A glutamate on a loop of the target, an SseB protein N-terminal domain-containing protein from Pseudomonadota, was held by both chains of the starting antibody Fv. The site also offered other acidic residues, a hydrophobic patch and a serine at the start of a helix. All structures and binding changes described here were computed, and none was checked by experiment.

Target sequence: MTATEARNELEAKILEAQEGRITSDDLLQTLMGSQVFMPVQDEKAPVLNVQRSTRAQPLVLSAEEGTPILVLFSSPERAKPFLVDYPGFTGGILESFKWVLQNMGSGYGIMLNPDSEVGFDMEPETVQDLIRQLADSETQH

Starting Fv: VH: QVQLVQSGAEVKKPGSSVKVSCKASGGTFEDYYYHWVRQAPGQGLEWIGRIQVSLDKTNYNQKFKGRATITADKSTSTAYMELSSLRSEDTAVYYCARTYILQPSYGDYWGQGTLVTVSS VL: QIQLTQSPSSLSASVGDRVTITCSASSSVRRIYWYQQKPGKAPKAWIYYTSRLASGVPSRFSGSGSGTDYTLTISSLQPEDFATYYCQQYSAGQWTFGGGTKVEIK

Predicted starting complex, target first:
């Protein structure tokens, strides 16, 4: 069938990595400089507002063994079809991926664009490694 | 082009060990997990374990913990699986398979398989 | 530990028949993967993310399901579809396979 077209730079890099044209490290560095959409369940928060809400609850799924999985998207448009099944998640936060790592704690995996050809999964150990890399880079002087 | 080329067939005595290799080409070796799966004659697929090359981290099927050792050599782009204390029930074809580190759940490429025969 | 039970364990069917293979999980899973294996060959990735066909897989194949119950369907069986099909799930860095379903052409 037809190949999925990339709609932004992050998606283009995901396709390049899947085709073996760049390394996973190159893709992850692109991700670190990218904005992502994080769906939130919020009774009163603005929908798709870039402002942060400290009371918003992100969309977190559970792996079979209970490991939390944070759900992210490369854009609000990619989230719409998925969120049909999650009616309490009517909006989200558009933030840098670095912001997500700095504010969502640890011990979770990530699904970006779940089950999409322009998506990927990260196991908790991969996410933890990125959190450590970010912390190390912020302490260099 | 992606290729996983495994070492040749082996005949082993009960109680000995076998070490099967899986040489990868195509892509960056550190971008992948390498899984080991075996298939006894006439039987189904049985997962043994995996290694995440970049973090040097392994996971094993509990059935094989203590007998299986999975390693990787980045300098030769080769994954290994060693099975010790061999028994006749370990006679099987041993496959390596890889998964992309960012799509860890299914094997997109498999080696050709290595027959290990444990003769009584 | 999640167990996968495939049914039937084997079947025979004629060219053109609709064939359905089931995979039942002992507890709810998010995704099921399917592999095709021909005699003497390594398994091939066939269906991923429950319903997406791997590259080169004919459109007569489809996958569906959710929770504990998943299916692989061949809408019009062809001679080249003679193989054993395995379902697989992934959790916490581990793979689990179903027992396989052998499809024979009459």
């Amino acid at each position: 069938m037809t190949a999925t077209e990339a709609r932004n730079e992050l998606e283009a890099k995901i396709l390049e990595a899947q085709e073996g044209r760049i390394t996973s490290d190159d893709l992850l560095q692109t991700l670190m400089g990218s904005q992502v959409f994080m769906p939130v369940q919020d009774e009163k928060a603005p929908v798709l507002n870039v402002q942060r809400s400290t009371r918003a609850q992100p969309l977190v799924l559970s792996a079979e063994e209970g490991t939390p999985i944070l759900v992210l998207f490369s854009s609000p448009e990619r989230a719409k079809p998925f969120l049909v099944d999650y009616p309490g998640f009517t909006g989200g936060i558009l933030e840098s991926f670095k912001w997500v790592l700095q504010n969502m704690g640890s011990g979770y995996g990530i699904m970006l664009n779940p089950d999409s050809e322009v998506g990927f999964d990260m196991e908790p150990e991969t996410v933890q490694d990125l959190i450590r890399q970010l912390a190390d880079s912020e302490t260099q002087h | 082009q992606v290729q996983l080329v495994q070492s040749g067939a082996e005949v082993k005595k009960p109680g000995s060990s076998v070490k099967v290799s899986c040489k990868a080409s195509g892509g960056t070796f550190e971008d992948y997990y390498y899984h080991w799966v075996r298939q006894a004659p006439g039987q189904g697929l049985e997962w043994i374990g995996r290694i995440q090359v970049s973090l040097d981290k392994t996971n094993y099927n509990q059935k094989f913990k203590g007998r299986a050792t999975i390693t990787a050599d980045k300098s030769t782009s080769t994954a290994y699986m060693e099975l010790s204390s061999l028994r006749s029930e370990d006679t099987a074809v041993y496959y390596c398979a890889r998964t992309y580190i960012l799509q860890p759940s299914y094997g997109d490429y498999w080696g050709q398989g290595t027959l290990v025969t444990v003769s009584s | 530990q999640i167990q996968l039970t495939q049914s039937p364990s084997s079947l025979s069917a004629s060219v053109g028949d609709r064939v359905t293979i089931t995979c039942s999980a002992s507890s709810s899973v998010r995704r099921i993967y399917w592999y095709q294996q021909k005699p003497g060959k390594a398994p091939k990735a066939w269906i991923y993310y429950t319903s997406r066909l791997a590259s080169g897989v004919p459109s007569r194949f489809s996958g569906s399901g959710s929770g504990t119950d998943y299916t692989l369907t061949i809408s019009s069986l062809q001679p080249e579809d003679f193989a054993t099909y395995y379902c697989q799930q992934y959790s916490a860095g581990q793979w689990t396979f179903g027992g396989g379903t052998k499809v024979e052409i009459k």

Numbering is sequential along each chain. Binder residues are marked VH or VL, and unmarked residues belong to the target. The glutamate, E123, formed a salt bridge with VH R50, accepted hydrogen bonds from VH Y33 and VL Y90, and lay against VH P104. Each round modified the parent sequence, meaning the best design up to that point.

## Round 1: VH T28H and VL S28R

VH T28, in CDR-H1, became histidine, and VL S28, in CDR-L1, became arginine. The threonine had only grazed T23, and the serine E64.

The predicted effect was positive, and both substitutions entered the parent sequence. VH H28 rested against T23, while VL R28 still made little contact with E64. The added packing was a plausible cause, although neither substitution was tested alone.

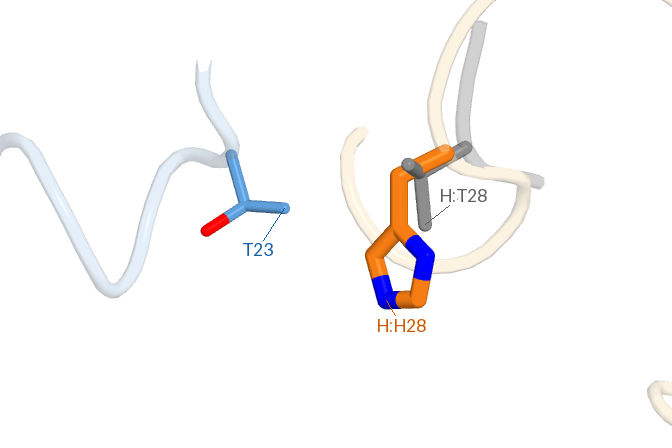
VH T28H beside target T23, with the old side chain in gray, the new one in orange and the target in blue. Here and below, any dashes link polar atoms that lie close in one sampled model; some don't hold up in repeat predictions, and the text doesn't count them.

## Round 2: VH Y100D and VL R31G

VH Y100, in CDR-H3, had packed against A17 and S24. VL R31, in CDR-L1, had lain on M111 and formed salt bridges with D115 and D121.

With aspartate and glycine in their places, the design ranked far worse and was dropped. No reliable bound arrangement emerged, so new contacts could not be assigned. Losing the aromatic ring, the positive charge or both may have been responsible.

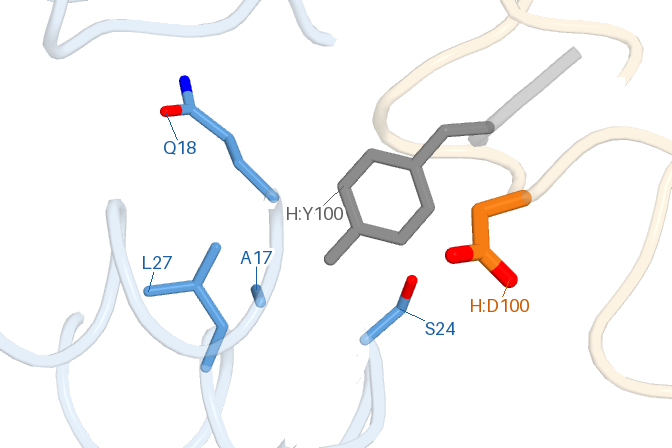
VH Y100D with target A17, Q18, S24 and L27.

## Round 3: VL R31H

Histidine replaced VL R31, the arginine spanning M111, D115 and D121.

Predicted binding was weaker, so the arginine stayed. VL H31 hydrogen-bonded to D115 but lacked the salt bridges and the M111 packing, and VL Y49 lost its contact with D115. Shorter and mostly neutral, histidine was probably a poor match for these aspartates.

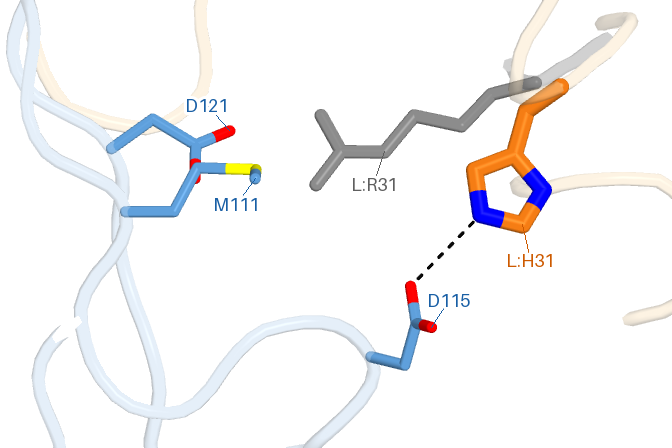
VL R31H with target M111, D115 and D121.

## Round 4: VH Y33F and VH Q103N

VH Y33, in CDR-H1, gave up the hydroxyl that had bonded to E123. VH Q103, in CDR-H3, which had brushed Q18, G119 and D121, was shortened to asparagine.

The modelled interface deteriorated, and neither substitution was kept. VH F33 scarcely reached E123, and VH N103 only skimmed D121. VH L55 also came away from E125 and D129, and VH L102 from M122. A ring unable to hydrogen-bond may have suited the acidic surroundings poorly, but this round could not apportion the loss.

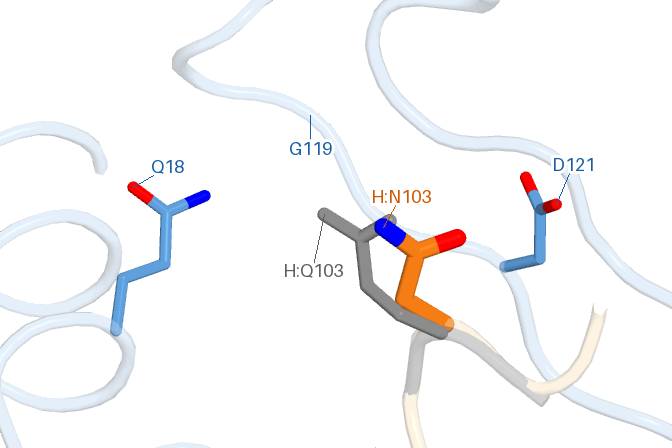
VH Q103N with target Q18, G119 and D121.

## Round 5: VH D31T

Threonine replaced VH D31, a CDR-H1 residue that had packed against T23 and S24 and hydrogen-bonded to the side chain and backbone of S24.

The predicted effect was strongly negative, and the parent sequence stood. The variant could not be placed on the target with confidence. Aspartate is well suited to capping the exposed backbone at the start of a helix, and neutral, branched threonine probably could not do that job here.

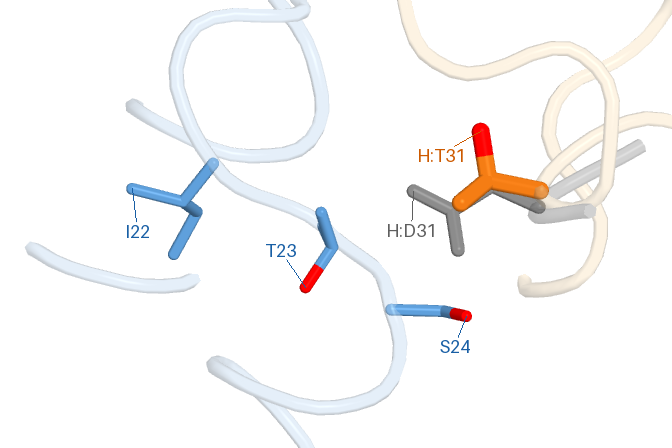
VH D31T with target I22, T23 and S24.

## Round 6: VH Y33R and VH L55R

Arginine replaced both VH Y33, a hydrogen-bond partner of E123, and VH L55, which had rested on E125 and D129 from CDR-H2.

This pair was predicted to weaken binding and was set aside. VH R33 packed against E123 and formed a salt bridge with it, while VH R55 paired with D129. However, packing of VH L102 on M122 and VH P104 on E123 disappeared, as did the bond from VL S91 to E65. The new charge pairs apparently did not repay the disturbance around them.

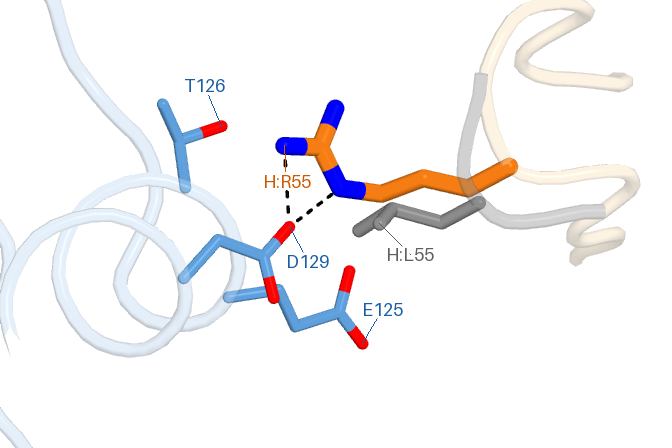
VH L55R with target E125, T126 and D129.

## Round 7: VH G107F

Phenylalanine replaced VH G107, a CDR-H3 residue with no consistent target contact.

The modelled interface improved, and the substitution was carried forward. VH F107 made no lasting contact either, but VH R50 gained a salt bridge with E125, VL R30 another with D115, and VL S27 a hydrogen bond to E64. The backbone of VL R30 lost its bond to E64. The benefit was presumably indirect, perhaps from a stiffer loop or an adjusted fit between VH and VL.

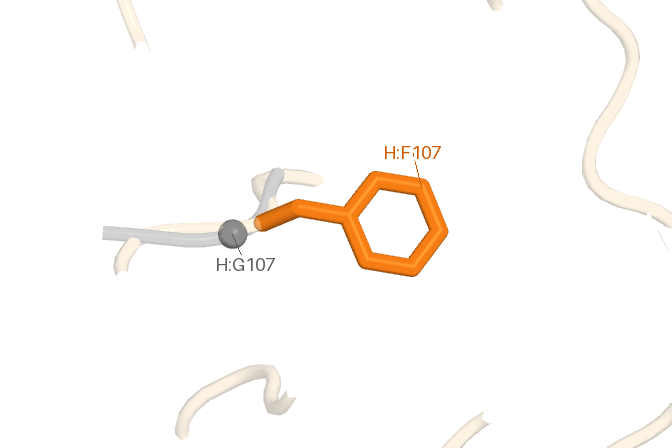
VH G107F, with no target residue near enough to be drawn.

## Round 8: VH Y33F and VL R52K

In the new parent sequence, VH Y33 packed against E123 and hydrogen-bonded to it and E125. VL R52, in CDR-L2, bonded to the D115 backbone and formed a salt bridge with E117.

Exchanging them for phenylalanine and lysine gave weaker predicted binding, and both were discarded. VL K52 kept the salt bridge but not the backbone bond. VH F33 hardly met E123, and VH R50 lost its salt bridge to that glutamate. The thinner polar network around E123 was a possible cause.

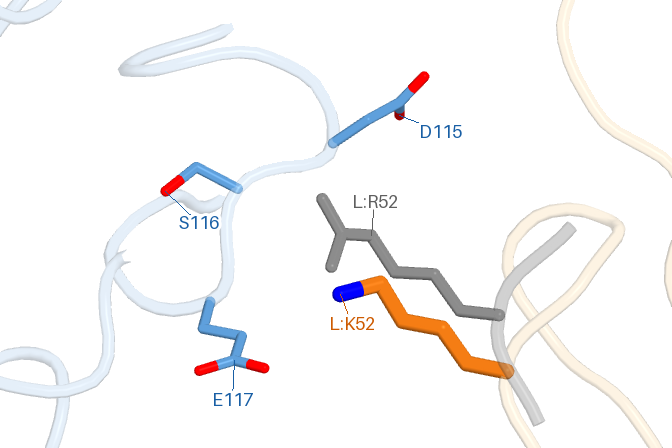
VL R52K with target D115, S116 and E117.

## Round 9: VL R52K

This time only VL R52, the partner of E117 and the D115 backbone, was changed to lysine.

Predicted binding was essentially unchanged, and the parent sequence kept its arginine. VL K52 reproduced both interactions, suggesting that either positive side chain could serve. That pointed to VH Y33F as the likely liability in round 8.

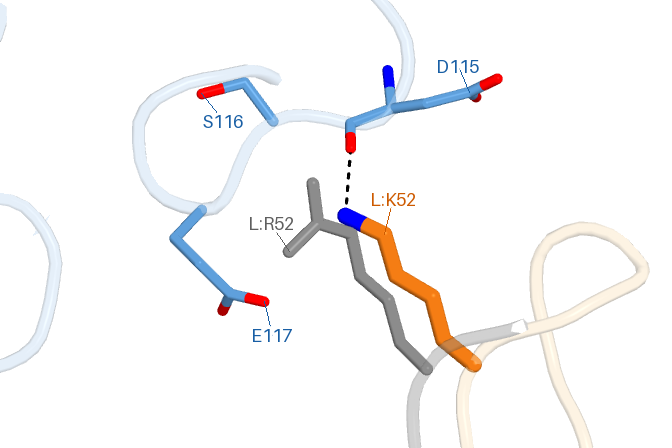
VL R52K beside target D115, S116 and E117.

## Round 10: VL R52E and VL Y90H

Glutamate reversed the charge of VL R52, which had engaged D115 and E117. Histidine replaced VL Y90, in CDR-L3, which had packed against and hydrogen-bonded to E123.

The variant ranked worse and was not retained. VL E52 had no stable target contact, and VL H90 kept only the hydrogen bond. VH R50 lost its bridge to E123, and VH L102 its packing on L28 and M122. Repulsion from the acidic loop was a reasonable explanation, though the histidine may have contributed.

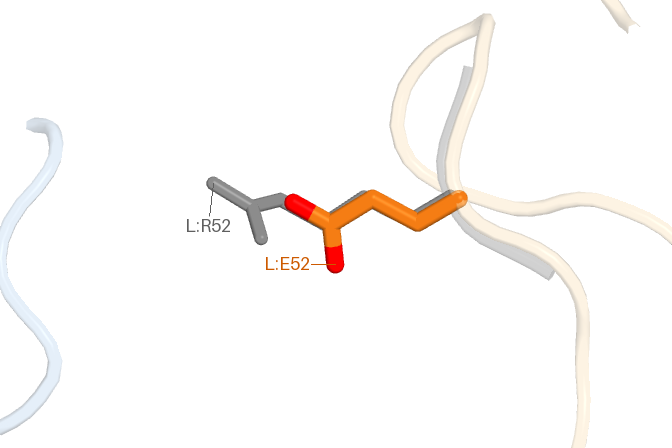
VL R52E, with the old binder overlaid on the new pose and no target residue near enough to be drawn.

## Round 11: VH R50N

Asparagine replaced VH R50, in CDR-H2, which had formed salt bridges with E123 and E125.

The predicted effect was about neutral, leaving the parent sequence as it was. VH N50 made no persistent contact, and VH Y33 no longer packed against E123. The salt bridges may have been worth little overall, since pairing charges also means stripping water from them.

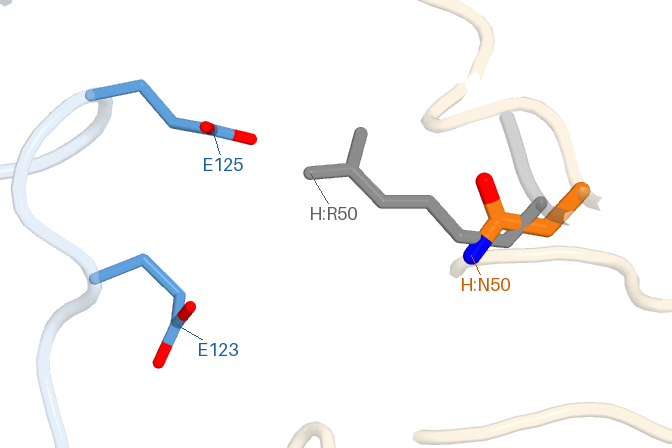
VH R50N with target E123 and E125.

## Round 12: VH D31T and VH Y100W

Threonine replaced VH D31, which had held T23 and S24, and tryptophan replaced VH Y100, which had leaned on S24.

The modelled interface deteriorated sharply, and the pair was rejected. VH W100 reached A17, S24 and L27, but VH T31 merely grazed S24, without the hydrogen bonds. Given round 5, the threonine could have accounted for the loss. The tryptophan did not rescue it, and its own effect remained unknown.

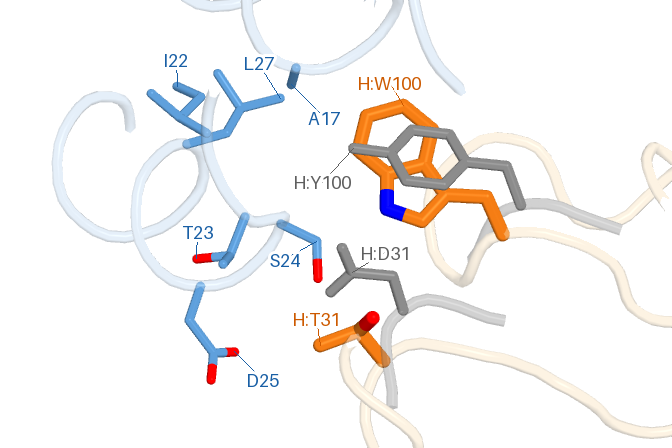
VH Y100W and VH D31T with target A17, I22, T23, S24, D25 and L27.

## Round 13: VH Y100D

VH Y100, whose side chain lay against S24, was changed to aspartate on its own.

Predicted binding was far weaker, so tyrosine remained. VH D100 hydrogen-bonded to S24, but VH D31 lost its bond to the S24 backbone, and both it and VH H28 came off T23. Replacing the ring with another carboxylate near S24 probably unsettled the grip on the helix end.

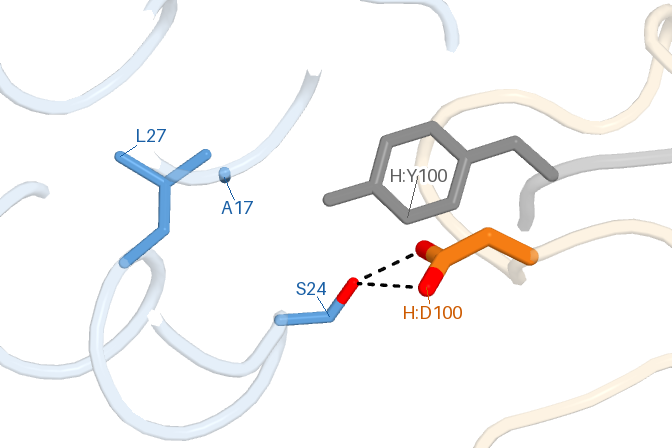
VH Y100D with target A17, S24 and L27.

## Round 14: VH Y33G

Glycine replaced VH Y33, removing the side chain that had packed against E123 and bonded to E123 and E125.

The substitution was predicted to strengthen binding and joined the parent sequence. VH G33 made no regular contact, while VH R50 lost E125, VH L102 lost M122 and VL I2 lost E64. These contacts did not explain the gain. Possibly bulk here carried a cost that glycine avoided and that tyrosine offset better than phenylalanine or arginine.

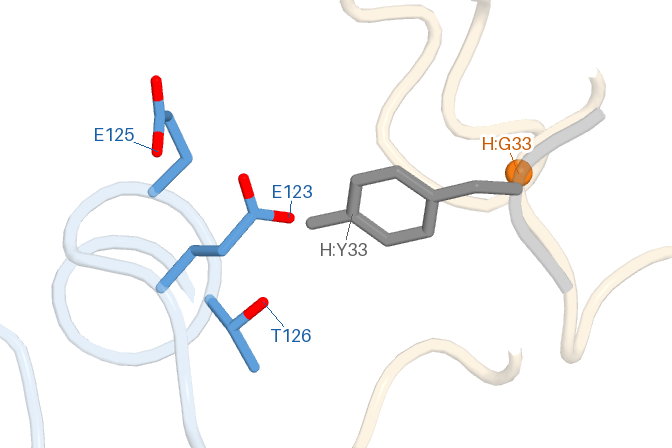
VH Y33G with target E123, E125 and T126.

## Round 15: VH L102R and VL S27Y

VH L102, in CDR-H3, had nestled against L27, L28 and F120, with a backbone-to-backbone hydrogen bond to D121. VL S27, in CDR-L1, had touched E64.

Arginine and tyrosine at these positions had a strongly negative predicted effect and were not adopted. The Fv shifted on the target. VH R102 retained F120 and D121 and bonded to S24 but left L27 and L28, while VL Y27 found no steady partner. VH D31 and VH Y100 each lost an interaction with S24. Putting a charge into the hydrophobic patch was the likelier cause, though it was not isolated.

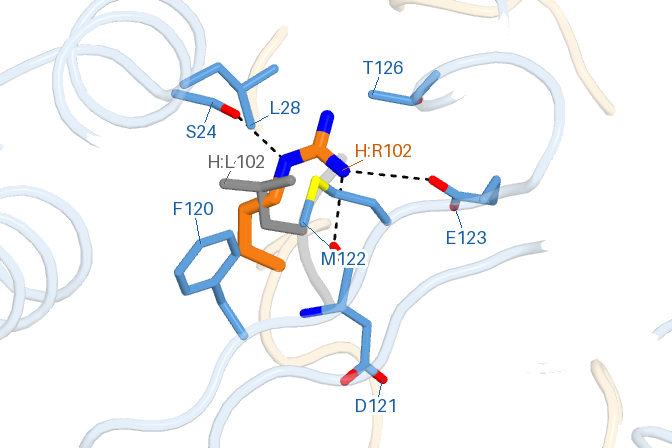
VH L102R with target S24, L28, F120, D121, M122, E123 and T126.

## The resulting design

The best design came from round 14 and carried VH T28H, VH Y33G, VH G107F and VL S28R. It ranked far better than the start, and its interface was predicted with confidence.

Final Fv: VH: QVQLVQSGAEVKKPGSSVKVSCKASGGHFEDYGYHWVRQAPGQGLEWIGRIQVSLDKTNYNQKFKGRATITADKSTSTAYMELSSLRSEDTAVYYCARTYILQPSYFDYWGQGTLVTVSS VL: QIQLTQSPSSLSASVGDRVTITCSASSRVRRIYWYQQKPGKAPKAWIYYTSRLASGVPSRFSGSGSGTDYTLTISSLQPEDFATYYCQQYSAGQWTFGGGTKVEIK

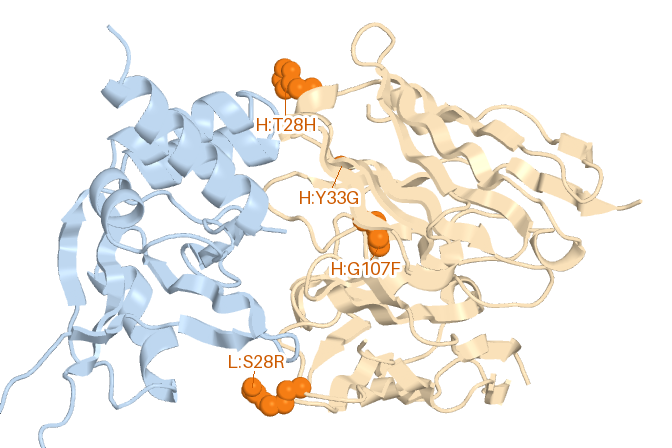
The whole final complex, with the target in pale blue, the binder in pale orange and side chains that differ from the start as orange spheres.

## What the predictions favored

The clearest preferences were for aspartate at VH 31 to hydrogen-bond with S24, tyrosine over aspartate at VH 100 to pack beside it, and arginine at VL 31 to pair with D115 and D121. Paired substitutions suggested, less firmly, a hydrophobic residue at VH 102 against L27, L28 and F120, and a positive one at VL 52 facing E117, where lysine matched arginine.

E123 demanded less than its contacts implied: asparagine was tolerated at VH 50, and glycine was preferred at VH 33. Phenylalanine was favored at VH 107 without steady target contact.

The predictions argued against disturbing the contacts at S24 and against phenylalanine at VH 33, and more tentatively against a charge at VH 102 or an acid at VL 52. Although the site was acidic, extra salt bridges from arginines at VH 33 and VH 55 did not bring stronger predicted binding.